# Nanobody substitutions against a spider GOLD domain-containing protein

A tryptophan in a loop rich in aromatic residues is the centerpiece of this site on a GOLD domain-containing protein from Araneoidea. The binder is a nanobody (VHH). All structures and changes in binding described here are computed, not measured.

Target sequence: MKKSERKLYLSPGVKRLSVTRFAKAELTFDVKIPNSYLEWEFETKSKDIGFGVYFKAHSVNKPKAIEIVPKQRIDTCFEPEAGVYRCEKPGTYILLFDNSYSWFYPKEIFYKTKINLPGEDGSEAIEPLA

Starting nanobody: QVQLVESGGGSVQAGGSLRLSCAASGKTLSNFVVGWFRQAPGKEREGVAALIVRLGTPYYADSVKGRFTVSLDNAKNTVYLQMNSLKPEDTALYYCAAVEHEGDEEVENEQFVYWGQGTQVTVSA

Predicted structure:
């Protein structure tokens, strides 16, 4: 079965991220309203990528990142990886894409993200801060 | 079995140069990928450069590209890492590591089985 038959990269509004060899990339979201929902969907052009979700509270000078979705390698050869997280606390939420284990090949990530306010259902896409 | 011994570390001012050596014994490196890792205090160990020895093909992390060069001396069975235009951010313990490698297949961190003891590089402002 062809990997590309269920292709996120053909979707309207999809974004692209390149993660070079030996590297990690982050998408950051400043969530101001408690109980907003952070939603994501991504796929790799080929191979796999390390993926995790982290949280940093704004209330401390040097906040430690709290792991909310444990980092693991995800292969999207048959379907995109998708998830939703209820952001109970305001703060910075981080989607991490980790290619630090690869020595030769970059990874190309196609993705869509959005933050829904409490009581809303998919009202609009929100761009990551960095 | 393969033993790897790093040397050439030391202290240097920013903008300076050092050459690290990774001397191998036990087997020739011809069928190996030799990788250079570094680890600064409080940070994760990261790959910085690699050589596919049979092909002579180098790879570099973006943070060191253009400043670091990897090379081989076949007669001495030794891989070098030439580090130029050094920055304080390059301060770390540097390790060489090796894995047997065929063709153009990807190499990943977990596949490296032979490791040197590490050599310290300190770059002062």
């Amino acid at each position: 079965m062809k990997k590309s038959e269920r292709k996120l990269y053909l979707s309207p509004g999809v974004k692209r991220l390149s993660v070079t060899r030996f590297a990690k990339a982050e998408l950051t979201f400043d969530v101001k309203i408690p109980n907003s929902y952070l939603e994501w969907e991504f796929e790799t052009k080929s191979k796999d990528i390390g993926f995790g979700v982290y949280f940093k509270a704004h209330s401390v000078n040097k906040p430690k990142a709290i792991e909310i979705v444990p980092k693991q390698r995800i292969d999207t050869c048959f379907e995109p990886e998708a998830g939703v997280y209820r952001c109970e606390k305001p703060g910075t939420y981080i989607l991490l894409f980790d290619n630090s284990y690869s020595w030769f090949y970059p990874k190309e990530i196609f993705y869509k993200t959005k933050i829904n306010l409490p009581g809303e259902d998919g009202s609009e896409a929100i761009e990551p801060l960095a | 079995q393969v033993q790897l011994v790093e040397s050439g570390g030391g202290s240097v001012q920013a903008g300076g140069s050092l050459r690290l050596s990774c001397a191998a014994s036990g087997k020739t490196l011809s069928n190996f990928v030799v990788g250079w890792f570094r680890q600064a205090p409080g940070k994760e160990r990261e790959g910085v450069a690699a050589l596919i020895v049979r092909l002579g093909t180098p790879y570099y992390a973006d943070s060191v590209k253009g400043r670091f060069t990897v090379s081989l001396d076949n007669a001495k069975n030794t891989v070098y890492l030439q580090m130029n235009s050094l920055k304080p951010e390059d301060t770390a313990l540097y390790y060489c590591a090796a894995v047997e490698h065929e063709g153009d297949e990807e190499v990943e961190n977990e596949q490296f089985v032979y490791w040197g003891q590490g050599t310290q590089v300190t770059v002062s402002a």

Residues are numbered sequentially along each chain, not by an antibody scheme. Each mutant is made from and compared with the baseline, the best design so far.

1. Is the N109H mutant predicted to bind worse than the starting baseline? Yes, worse. In CDR3, the binder's N109 packs against target Y101, shares a backbone hydrogen bond with it, and also hydrogen-bonds to target W103. Histidine yields no reliable structure of the complex, perhaps because its ring is too bulky here. Asparagine stays.

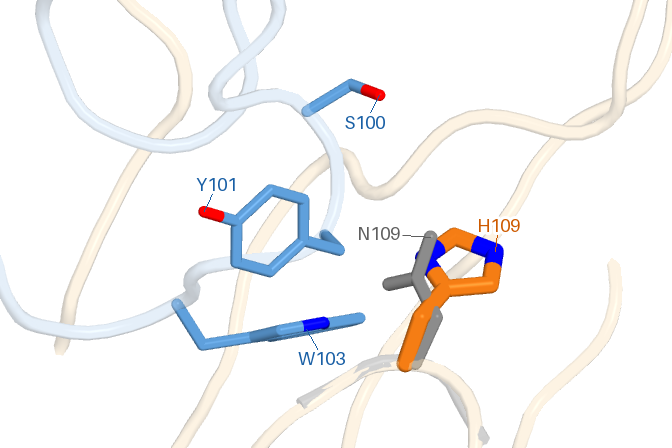
N109H, with the old side chain in gray, the new one in orange, and target S100, Y101 and W103 in blue. Here and below, any dashes link polar atoms that lie close in one sampled model; the text follows the consensus of the predictions, so the two can differ.

2. True or false: with Y59M/N109F, the nanobody is expected to bind less well than the baseline. True, far less well. The binder's Y59, in CDR2, lies against target R21 and F104. Methionine removes that ring, while phenylalanine at 109 offers no side-chain hydrogen bonding. The mutant cannot be placed with confidence, and neither substitution can be blamed alone. Both are dropped.

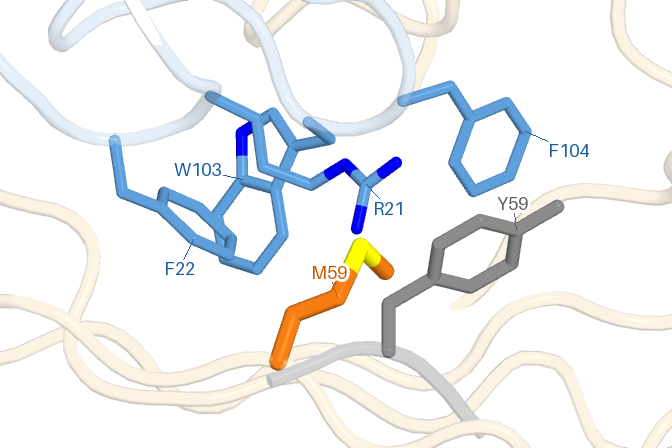
Y59M beside target R21, F22, W103 and F104.

3. With I52V/N109P, does the modelled binder become less sticky toward the target? Yes, much less sticky. Valine shortens the binder's I52, a CDR2 contact with target F104. Proline at 109 lacks a backbone NH, which could break the pairing with target Y101. The complex is too uncertain to show which matters, and the baseline stands.

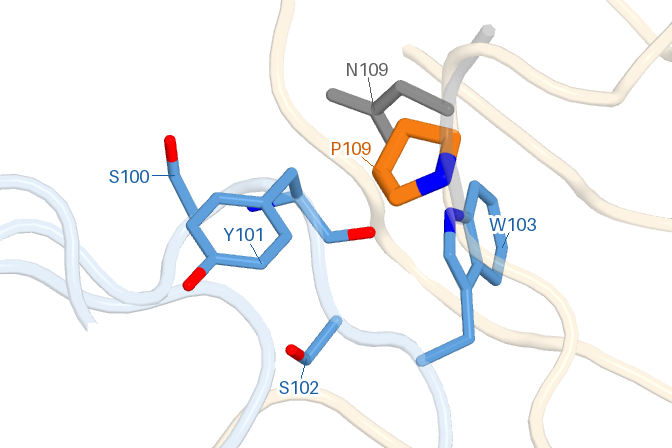
N109P in superimposed designs, with target S100, Y101, S102 and W103.

4. Is Y59P worse than the baseline in predicted binding? No, it's better. Proline keeps the contact with target R21 and trades target F104 for F22. Elsewhere, binder V33 leaves target F104, and binder E44 loses its salt bridge to target K24. A compact nonpolar ring may suit this patch, though the contacts do not fully explain the gain. Y59P joins the baseline.

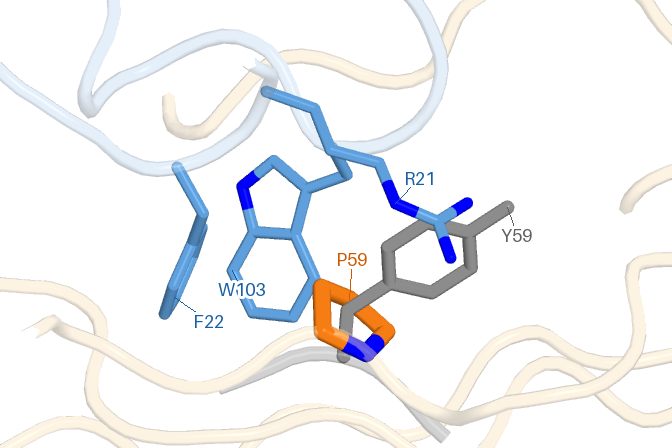
Y59P in superimposed designs, with target R21, F22 and W103.

5. True or false: V107P weakens predicted binding relative to the baseline. True, and greatly. The binder's V107, in CDR3, rests against target W103 and F104 and makes a backbone-to-backbone hydrogen bond with W103. Proline may disrupt that bond or bend the loop, but no dependable structure emerges to tell. Valine is retained.

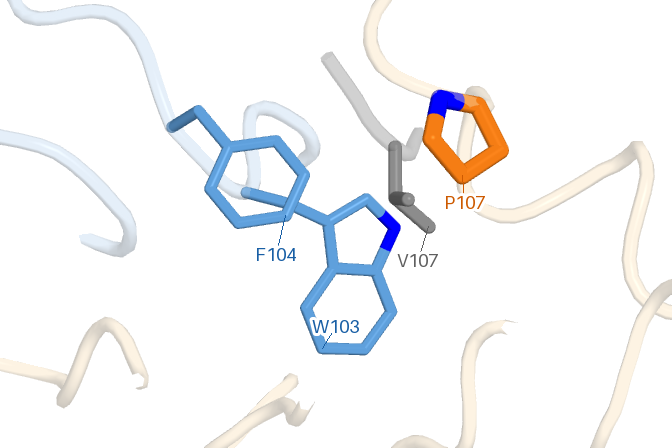
V107P beside target W103 and F104.

6. With P59Q, is the binder expected to grip the target less tightly? Yes, less tightly. Proline's packing against target R21 and F22 gives way to a hydrogen bond with R21 and contact with target F104. Binder E44 regains its salt bridge to target K24 but also nears the like-charged target D98. That repulsion, or the lost nonpolar packing, may outweigh the new bonds. Proline stays.

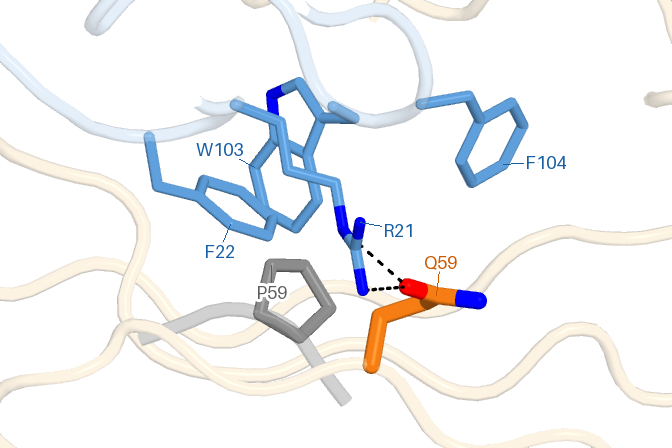
P59Q among target R21, F22, W103 and F104.

7. Is the N109L mutant computed to bind worse than the baseline? Yes, far worse. Leucine is close to asparagine in size, but its side chain cannot hydrogen-bond to target W103. Although the bound arrangement is uncertain, this single substitution suggests that polarity matters here. It is discarded.

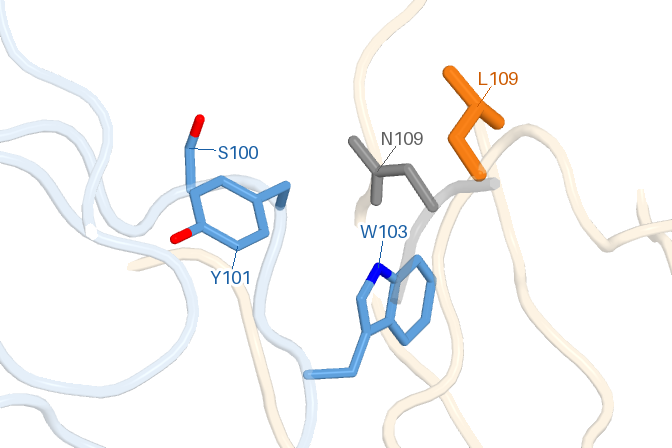
N109L near target S100, Y101 and W103.

8. True or false: with V107M, predicted binding falls short of the baseline. True, by a wide margin. Unlike proline, methionine keeps the backbone NH, yet it too gives no trustworthy complex. The space beside target W103 and F104 may call for valine's short, branched shape. The baseline is unchanged.

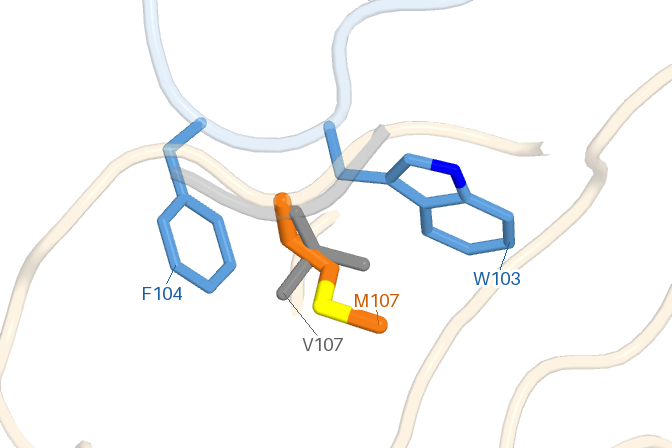
V107M next to target W103 and F104.

9. Does E106G make the modelled binder less sticky? Yes, far less sticky. The binder's E106, in CDR3, hydrogen-bonds to target S102 and to the backbone of target W103, F104 and Y105, while packing along that loop. Glycine removes the whole side chain, probably a central anchor, and leaves the binding geometry unresolved. It is not kept.

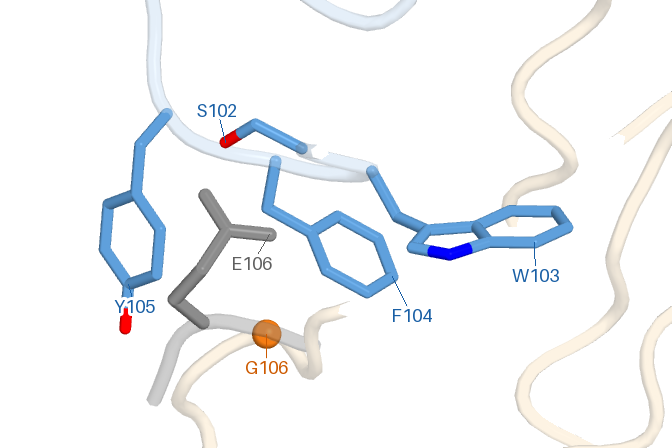
E106G alongside target S102, W103, F104 and Y105.

10. Is E106D/N109S predicted to bind worse than the baseline? No, it's better. The binder's shorter D106 keeps hydrogen bonds to target S102 and the backbone of W103 and F104, losing the one to Y105. Binder S109 preserves the bonds to target Y101 and W103 but not the packing against Y101. Binder V33 and P59 now reach target F104, while V107 stops packing against target W103. Shorter polar side chains may let the surfaces settle together, but neither substitution can be credited alone. Both are carried forward.

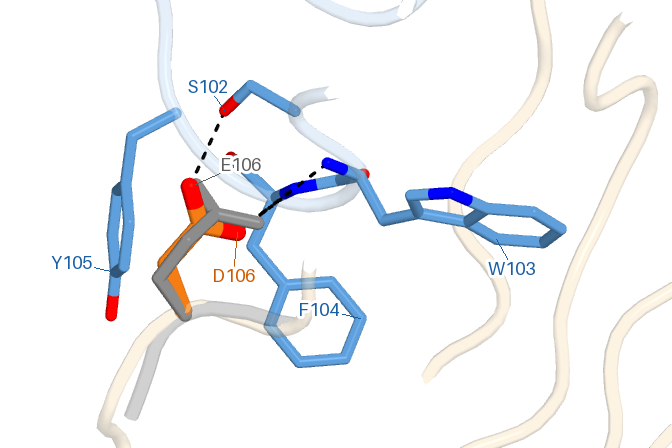
E106D with target S102, W103, F104 and Y105.

11. True or false: with D106S, the nanobody is no longer expected to bind as well as the baseline. True, it is predicted to bind far less well. Serine is shorter and uncharged, and its hydroxyl probably cannot replace a carboxylate holding the backbone of target W103 and F104. No convincing complex is found, so aspartate stays.

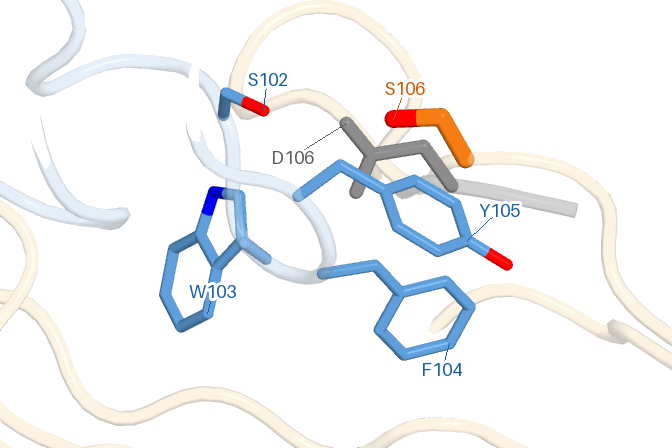
D106S beside target S102, W103, F104 and Y105.

12. With P59F, does the binder become less sticky in the prediction? No, it becomes stickier. Phenylalanine lies against target R21 and F104, giving up F22. The salt bridge from binder E44 to target K24 returns. Binder D106 gains packing against target F104 and swaps its hydrogen bond to target S102 for one to the Y105 backbone. A larger nonpolar side chain plausibly covers the patch better. P59F enters the baseline.

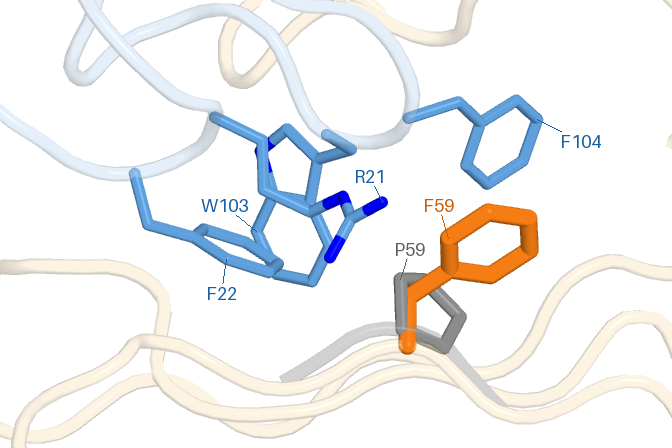
P59F among target R21, F22, W103 and F104.

13. Is F59I worse than the baseline in computed binding? No, they're comparable. Isoleucine touches target R21, F22 and F104, while binder D106 trades its bond to the target Y105 backbone for one to S102. Nonpolar bulk thus seems to matter more at 59 than aromaticity. Phenylalanine remains.

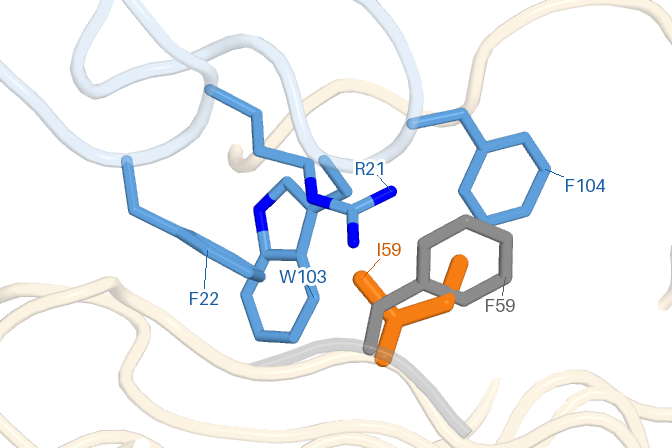
F59I near target R21, F22, W103 and F104.

14. True or false: G35A/F59I is predicted to bind less well than the baseline. True, less well. In CDR1, the binder's G35 only grazes target W103, whereas alanine presses against it. Binder I59 now touches only target F104. Binder V33 and D106 lose their packing against F104 and E44 its salt bridge, although D106 gains a bond to target S102. Since F59I alone makes little difference, the added methyl is the likely cause, perhaps by shifting the fit around the tryptophan. Neither substitution is kept.

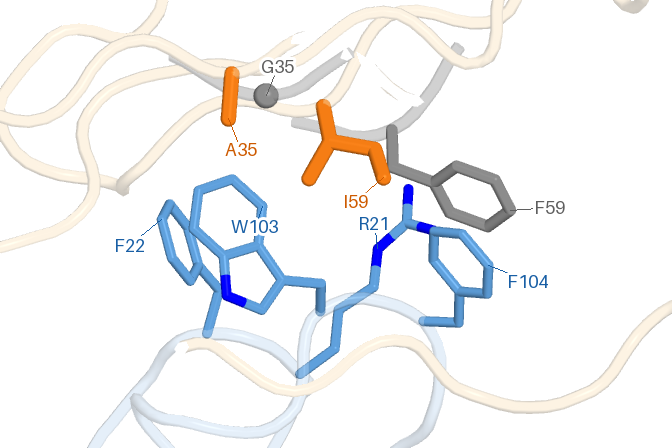
G35A/F59I with target R21, F22, W103 and F104.

15. With S109D, is the binder expected to be less sticky toward the target? Yes, less sticky. Like the baseline's serine, aspartate touches target Y101, pairs with its backbone and hydrogen-bonds to target W103, so the contacts do not explain the loss. Partly burying another negative charge in an already acidic CDR3 may be costly. Serine stays.

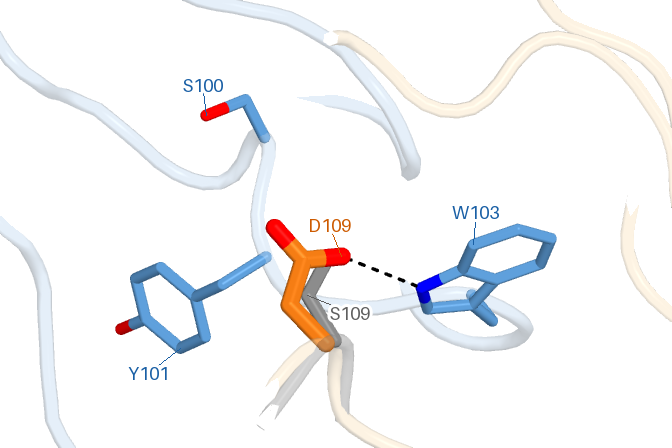
S109D beside target S100, Y101 and W103.

The best design overall is mutant 12, which differs from the start by Y59F/E106D/N109S. It is predicted to bind far better, with a confidently modelled interface.

Final nanobody: QVQLVESGGGSVQAGGSLRLSCAASGKTLSNFVVGWFRQAPGKEREGVAALIVRLGTPFYADSVKGRFTVSLDNAKNTVYLQMNSLKPEDTALYYCAAVEHEGDEDVESEQFVYWGQGTQVTVSA

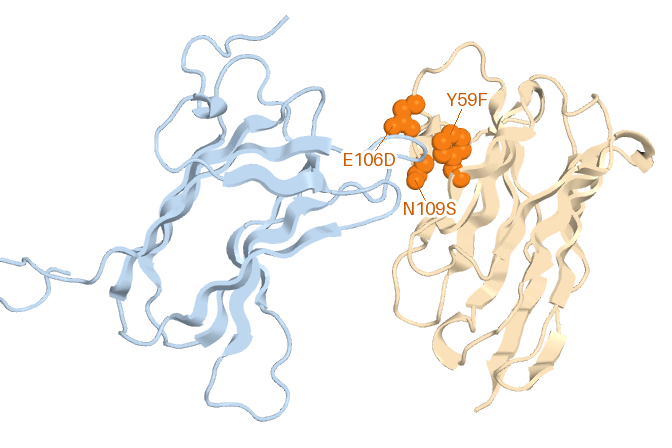
The whole final complex, with the target in pale blue, the binder in pale orange, and the Y59F/E106D/N109S side chains as orange spheres.

The predictions favor a binder whose CDR3 follows the target loop from Y101 to Y105. That means a carboxylate at binder position 106 to hold the loop's backbone, valine at 107, and a small, neutral hydrogen-bonding residue at 109, with D106 and S109 the best pair tried. At binder position 59, they favor a sizeable nonpolar side chain, phenylalanine or isoleucine, against target R21 and F104. Around these, binder F37, A50 and F112 enclose target W103, and V33, I52 and H101 meet target F104. Salt bridges link binder E44 to target K24 and K71, and binder E108 and E110 to target R73, though none of these supporting positions is tested alone.

The predictions disfavor removing the acid at binder position 106, proline or methionine at 107, bulky, nonpolar or acidic residues at 109, glutamine at 59, and probably added bulk at 35.